Q: The target is the putative N-acetyltransferase YycN from Streptomyces: MMLSMKEAMRQELVRLRLMTEAEYAEYEPYVIADYAQRNVAAGTFTQGEAMERARTDFAKLLPQGASTADNYLHAVEDPSGERVGNLWYAIRRSAGNTTAFILNMEIFAEHQGRGFGRGLLHACAQDAAGHGARAVEIQILGSEDEKRSLFRSVGMLEKRIVMTWNLKDSGEVEGER

The starting design is an antibody Fv: VH: EVKLVESEGGLVQPGSSMKFSCTASGFSIIHYIMAWVRQVPGKGLEWVANIAAFVDKTDYLDSLKSRFIISRDNAKNILYLQMSSLKSEDTATYYCARVRSSGLMAYWGQGTTLTVSS VL: DIVMTQSQKFMSTSVGDRVSVTCKASQNVGNTVAWYQQKPGQSPKALIYSASTRVSGVPDRFTGSGSGTDFTLTINNVQSEDLAYFCQQYVNNKATFGGGTKLEIK

The predicted pose of the binder on its target:
Amino acid sequence: MMLSMKEAMRQELVRLRLMTEAEYAEYEPYVIADYAQRNVAAGTFTQGEAMERARTDFAKLLPQGASTADNYLHAVEDPSGERVGNLWYAIRRSAGNTTAFILNMEIFAEHQGRGFGRGLLHACAQDAAGHGARAVEIQILGSEDEKRSLFRSVGMLEKRIVMTWNLKDSGEVEGER
Amino acid sequence: EVKLVESEGGLVQPGSSMKFSCTASGFSIIHYIMAWVRQVPGKGLEWVANIAAFVDKTDYLDSLKSRFIISRDNAKNILYLQMSSLKSEDTATYYCARVRSSGLMAYWGQGTTLTVSS
Amino acid sequence: DIVMTQSQKFMSTSVGDRVSVTCKASQNVGNTVAWYQQKPGQSPKALIYSASTRVSGVPDRFTGSGSGTDFTLTINNVQSEDLAYFCQQYVNNKATFGGGTKLEIK
């Protein structure tokens, strides 16, 4: 742990800084491409449609880009000011409940294994609480099962699991296809 | 940990071309702004070019834009500088650097010397 | 293009002295100024960014100040290894360096 045991706050391992417009312009095509490929790997997009669907989804999520209300897009930095990752969450309000929904989080591979993932989740929770959030949520894809141990390590609980049974094609349409 | 190593320099004639590479270790170059900076003997530092984090957006010193090309191979973790139509004024030590969003060049290679002379 | 001017190319000083190295931008650059130290035969080493923020591990005898167009690096307790200093601005994804100031230690 980078901090002394007296300073036992995980969020001191990372700092959240809102992206500049220039940083967002570089981040956007990167995160759209990452989202497209993750959904191909999960089987929710075909390869041929992936980029178009990803762009369509992002246009709905960020209609004013980085300035979209209730969306907070951050460079994640270590205490020395080195960028170690990215965080994007949105504040969603319904019926007296305010939730921070993580739409993208990343600790760069070369910085993994140093507690930054857990530190990022704590920093996100603290930042979102400043916007009135009482819960932090993320949706993970079935193909991303390895991320569950990180989320459980900070006390997150599974809320919903969707299971799919892909049925065999009948194959009885003419041409066996 | 973070290390940047430029390829071997050389002596070339005016009008020639040369390509430098910079091998990065301890980090992935796709995640950071990378730069080339040069230093003319006995003079100061001169920024040459940047390539953006995540995408291949480039920026150049205006006087060099027509002759110099910055690029990278993210899979090999190598930054490049392609230089063409070399002139005696291009004689310098060339450094690769990793750049923070503030513009701070926090990590530098050891430098490699290009001499352009007849 | 933004020009960064270090008007003093050479400054004579002694070990233990306090020295101020100045840098002037041709137009307002806010606080987007960094300072570097360079020893002979070595690559530059970052000291200060954002005009006044020390890089982690840099001794507190190095102090940066200024904003807009006028910037100063103050070096307290000059050491025998203090040699050359460069300022740098970064605006619109382009950098410009000052010409440098070399300390001559007497």

How does it sit on the target?

A: The structures and binding changes here are all computed, and none is confirmed by measurement. Numbering runs sequentially along each chain.

VH provides the interface. In CDR-H1, Phe27, Ser28 and His31 gather around target Glu110, while Tyr32 hydrogen-bonds to target His111 and the Arg83 backbone. In CDR-H2, Ala52, Phe54 and Val55 lie against target Glu26. In CDR-H3, Arg98 and Arg100 form salt bridges with target Glu82, and Ser101 hydrogen-bonds to target Arg17 and Glu23.

Q: What does VH A52F + VL N93R do?

A: VH Ala52 rests on target Glu26, and VL Asn93 has no lasting contact. Predicted affinity rises sharply, and this mutant becomes the parent, the design that later swaps build on. Phe52 still meets Glu26, while Arg93 forms a salt bridge with it and touches target Ala22. Charge pairing and fuller packing may both help, but their shares cannot be separated.

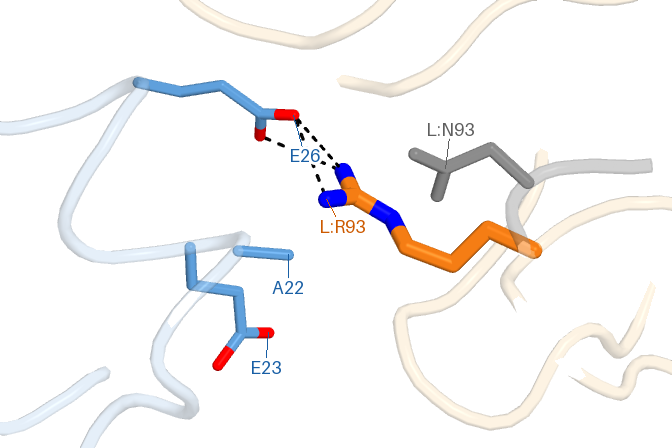
VL N93R, with the old side chain in gray, the new one in orange, and target Ala22, Glu23 and Glu26 in blue. Dashes in these pictures mark polar contacts in a single prediction; a bond that most other predictions lack is treated as absent in the text.

Q: What about VH R100K?

A: Arg100 pairs with target Glu82, lies against Gly81 and hydrogen-bonds to the Ser80 backbone. Predicted affinity falls steeply, so the parent stays. The mutant has no reliable modelled pose, but lysine plausibly cannot bond in several directions as arginine's broad guanidinium group does.

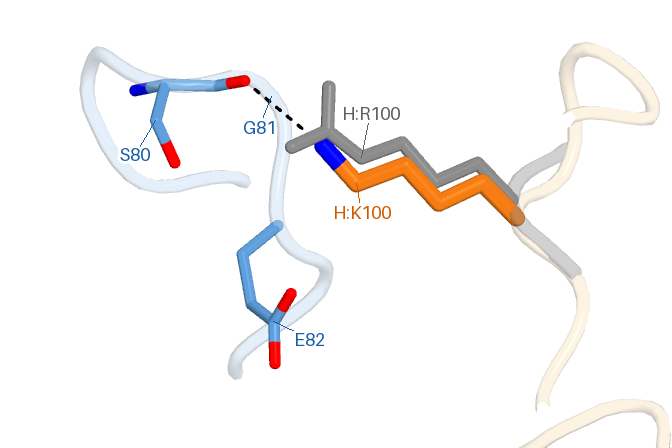
VH R100K beside target Ser80, Gly81 and Glu82.

Q: And VH F27D + F54A?

A: In the parent, Phe27 only grazes target Glu110, whereas Phe54 nestles among target Glu26, Tyr30, Arg83 and Phe108. The pair is predicted to impair binding severely and is dropped. The mutant's placement is uncertain. Removing the Phe54 ring could leave a cavity, and Asp27 could repel Glu110.

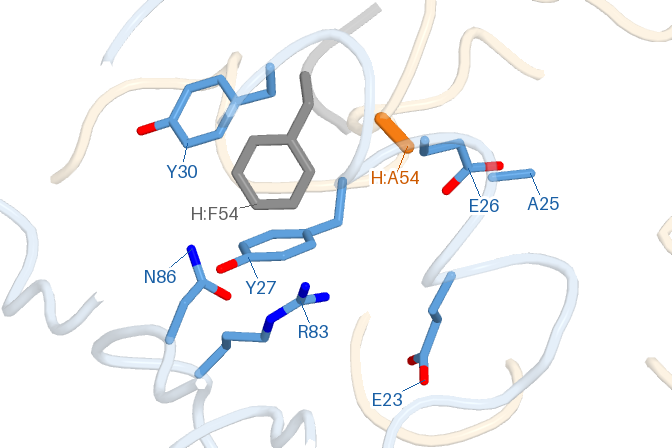
VH F54A, overlaid on the parent's pose, with target Glu26, Tyr30, Arg83 and their neighbors.

Q: How does VH S28T fare?

A: Ser28 hydrogen-bonds through its backbone to target Glu110. Predicted affinity falls a long way, and serine stays. No dependable pose shows why, though threonine's branch so near the main chain may disturb the loop shape behind that bond.

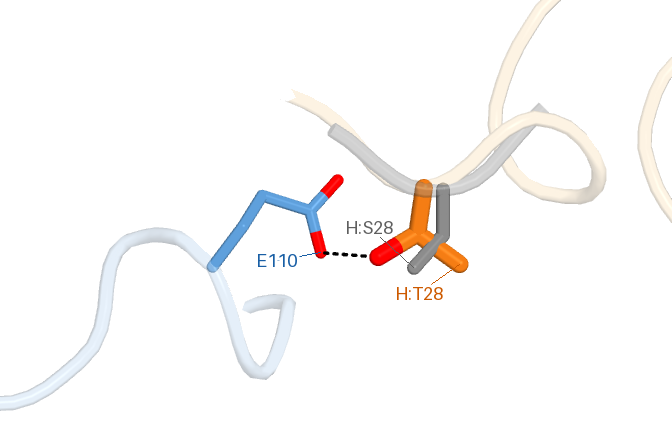
VH S28T next to target Glu110.

Q: What happens with VL R93G?

A: Arg93 touches target Ala22 and pairs with Glu26. The swap is predicted to impair binding greatly, so arginine is kept. The mutant cannot be placed with confidence. Losing the salt bridge is a likely cause, although glycine may also loosen CDR-L3.

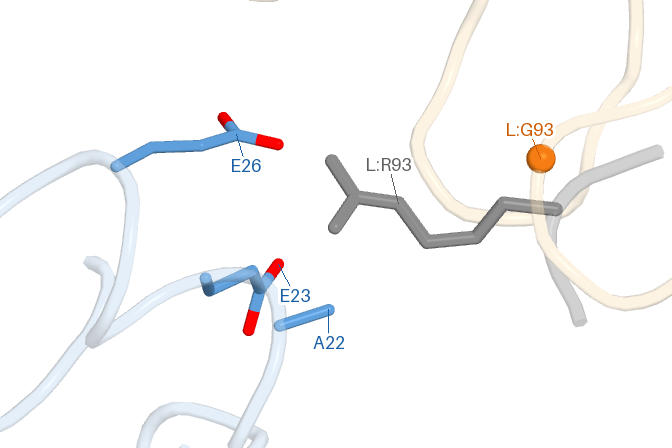
VL R93G with target Ala22, Glu23 and Glu26.

Q: And VH K57R?

A: Lys57, in CDR-H2, only brushes target Ala25 and Glu26. Predicted affinity rises, making this the new parent. Arg57 lies against Glu26 and forms a salt bridge with it, probably thanks to its longer reach. Elsewhere, VL Tyr49 gains a hydrogen bond to the backbone of target Ser80.

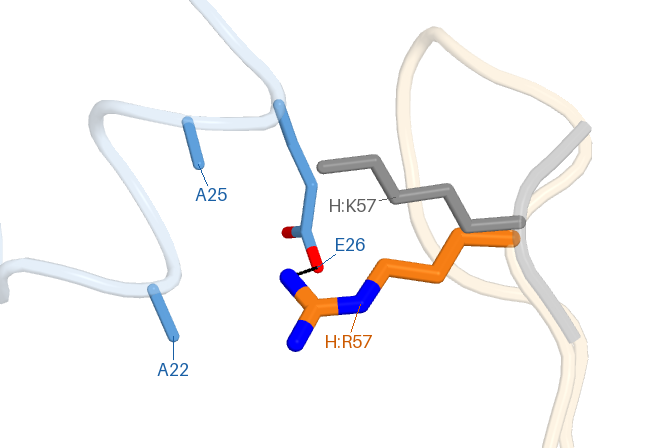
VH K57R near target Ala22, Ala25 and Glu26.

Q: What comes of VH R100K + VL S56F?

A: VH Arg100 holds target Ser80 and Glu82, while VL Ser56, in CDR-L2, makes no consistent contact. Predicted affinity falls heavily, and the parent is unchanged. There is no trustworthy pose to inspect. R100K alone has a similar effect and could account for this, leaving the role of Phe56 unknown.

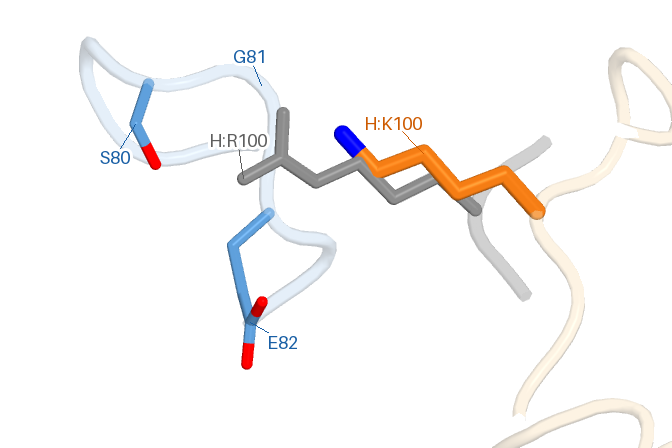
VH R100K with target Ser80, Gly81 and Glu82.

Q: What does VL Y49E do?

A: Tyr49 is the framework residue that bonds to the backbone of target Ser80. The swap is predicted to impair binding and is not kept. Glu49 hardly reaches Ser80. It is probably too short to keep the bond, and its charge may be unwelcome near the target loop carrying Glu82.

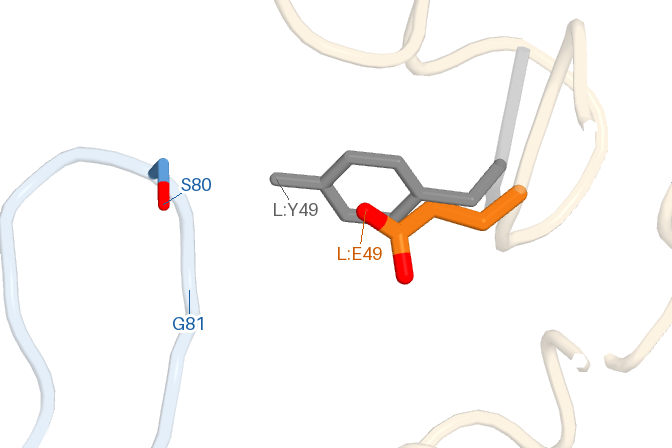
VL Y49E beside target Ser80 and Gly81.

Q: How about VH R98K + R100A?

A: Both arginines pair with target Glu82, and Arg100 also bonds to the Ser80 backbone. Predicted affinity falls sharply, so both stay. Lys98 keeps its salt bridge, and VH Tyr32 gains a hydrogen bond to Glu82, but Ala100 has no stable contact. VH Val55 also loses its packing against target Glu26, and VL Tyr49 its bond to Ser80. Losing Arg100 is the likelier cause, though this mutant does not isolate it.

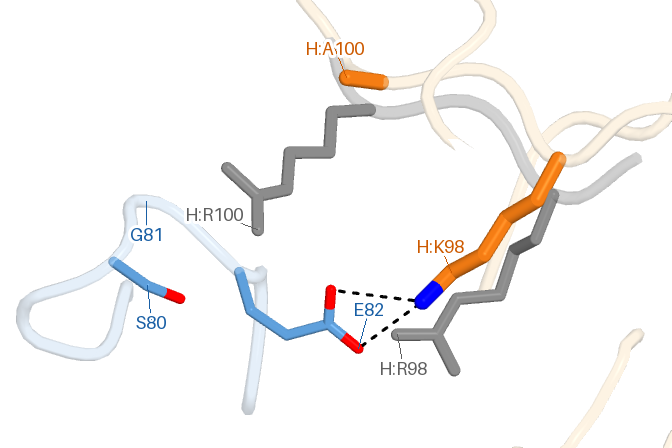
VH R98K + R100A facing target Ser80, Gly81 and Glu82.

Q: And VH S101D?

A: In the parent, Ser101 hydrogen-bonds to target Arg17. Aspartate is predicted to impair binding severely and is set aside. It forms salt bridges with target Arg17 and Arg83, but also sits close to target Glu23 and Glu77, and VH Tyr32 stops resting against Arg83. Repulsion and the cost of burying a charge probably outweigh the new pairings.

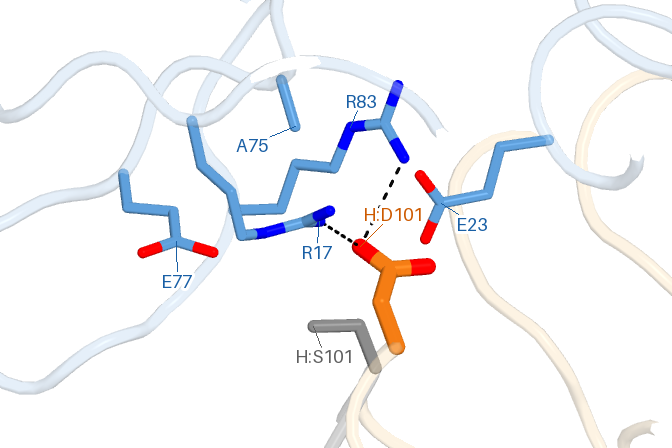
VH S101D among target Arg17, Glu23, Ala75, Glu77 and Arg83.

Q: What happens with VH S28Y?

A: Ser28 still offers just its backbone bond to target Glu110. Tyrosine is predicted to improve binding, and the mutant becomes the parent. Tyr28 keeps that bond and lies against target Ala109 and Glu110. Lacking threonine's branch beside the main chain, it seems to add contact surface without upsetting the loop.

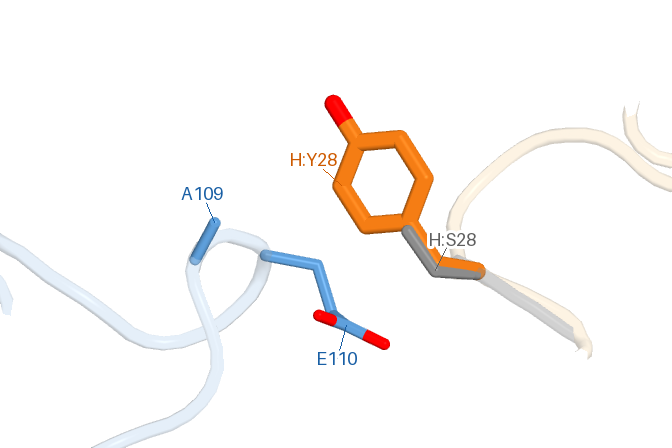
VH S28Y alongside target Ala109 and Glu110.

Q: What about VH R57L + S101D?

A: Arg57 pairs with target Glu26, and Ser101 bonds to target Arg17. Predicted affinity falls far below the parent's, and neither swap is kept. The pose is unresolved. Leucine cannot form the salt bridge, but S101D is costly even alone, so leucine's share is unclear.

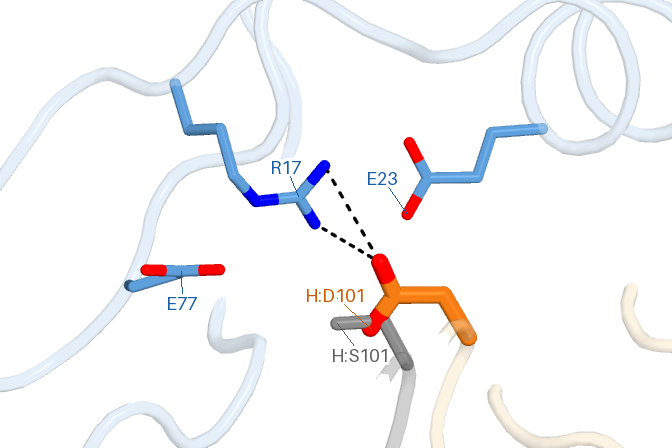
VH S101D near target Arg17, Glu23 and Glu77.

Q: How does VH F54Y fare?

A: Phe54 sits among target Glu26, Tyr30, Arg83 and Phe108. Predicted affinity falls steeply, so phenylalanine stays. Tyr54 keeps Glu26 and Tyr30, meets target Tyr27 and hydrogen-bonds to Asn86, but leaves Arg83 and Phe108. VH His31 loses its bond to target Glu110, although it, VH Tyr32 and VH Arg100 gain packing contacts. Accommodating the hydroxyl appears to shift the ring and unsettle the surrounding fit.

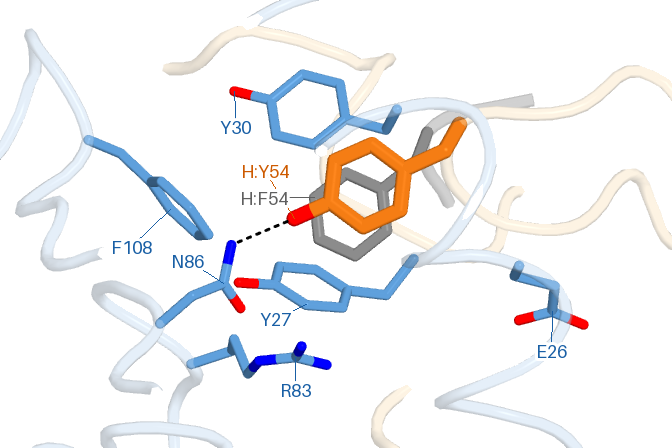
VH F54Y with target Glu26, Tyr27, Tyr30, Arg83, Asn86 and Phe108.

Q: And VH V55Y + A106D?

A: Val55 rests on target Glu26 and Pro29, while Ala106, in CDR-H3, skims target Glu82. Together the swaps are predicted to impair binding greatly, and the parent stands. No convincing pose emerges. Tyrosine might crowd the target helix, aspartate might repel Glu82, or both.

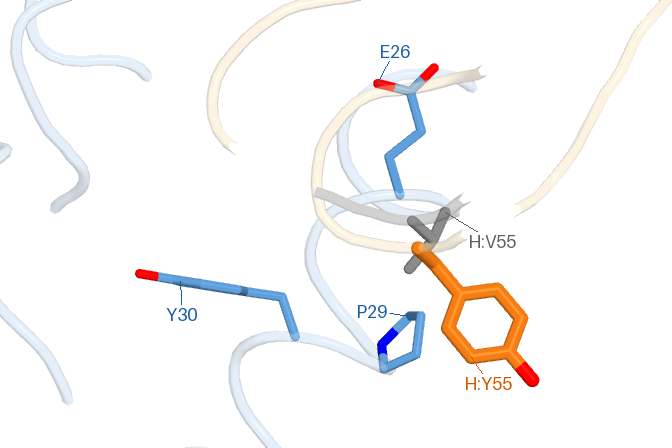
VH V55Y beside target Glu26, Pro29 and Tyr30.

Q: What does VH G26D do?

A: Gly26, in CDR-H1, makes only glancing contact with target Glu110. Predicted affinity is essentially unchanged, and the parent keeps glycine. Asp26 is just as peripheral, which suggests that its charge is left in solvent.

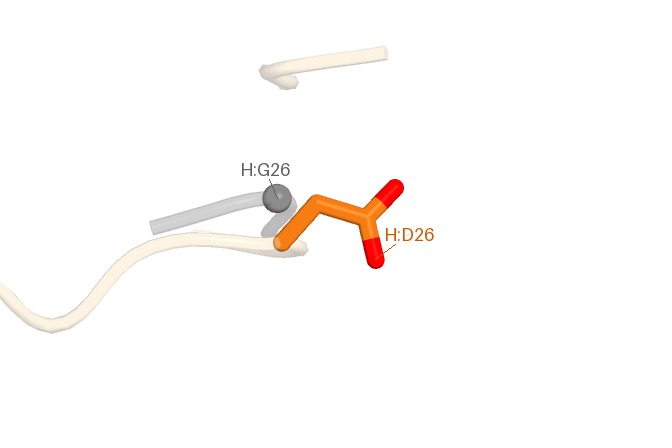
VH G26D, with no target residue near enough to be drawn.

Q: Which design comes out best overall?

A: The one carrying VH S28Y + A52F + K57R and VL N93R, whose predicted affinity is far above the starting design's and whose interface is modelled with confidence: VH: EVKLVESEGGLVQPGSSMKFSCTASGFYIIHYIMAWVRQVPGKGLEWVANIFAFVDRTDYLDSLKSRFIISRDNAKNILYLQMSSLKSEDTATYYCARVRSSGLMAYWGQGTTLTVSS VL: DIVMTQSQKFMSTSVGDRVSVTCKASQNVGNTVAWYQQKPGQSPKALIYSASTRVSGVPDRFTGSGSGTDFTLTINNVQSEDLAYFCQQYVNRKATFGGGTKLEIK

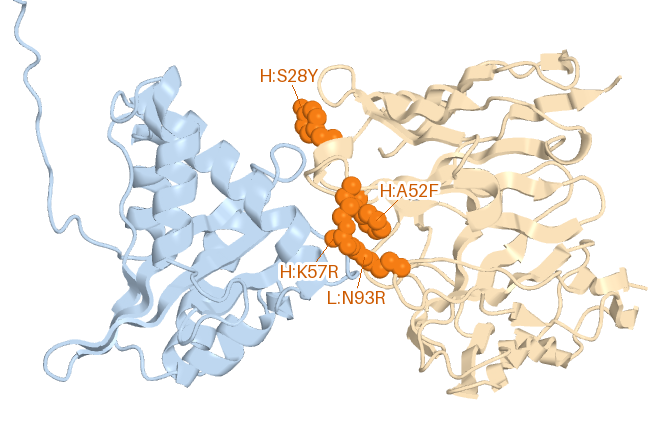
The final complex, with the target in pale blue, the binder in pale orange and the side chains that differ from the start as orange spheres.

Q: What does this target want from a binder?

A: The predictions favor arginines facing its acidic residues: VH Arg57 and VL Arg93 at target Glu26, and VH Arg98 and Arg100 at target Glu82. Charge alone seems insufficient, since lysine does less well at VH 57 and 100.

They also favor well-fitted nonpolar and aromatic side chains. VH Phe52 and Val55 cover the helix around target Glu26, and VH Phe54 needs a plain ring to sit among target Tyr30, Arg83 and Phe108. Around target Glu110, VH Phe27 and Tyr28 supply packing, while VH His31 and Tyr32 add hydrogen bonds to that loop. VH 101 suits a small, neutral hydrogen-bonding residue.

The predictions argue against acids at VH 101 or VL 49, threonine at VH 28, tyrosine at VH 54 and glycine at VL 93. On this surface of mixed charges, a new salt bridge or hydrogen bond is expected to help only if it suits the neighboring charges and preserves the existing fit.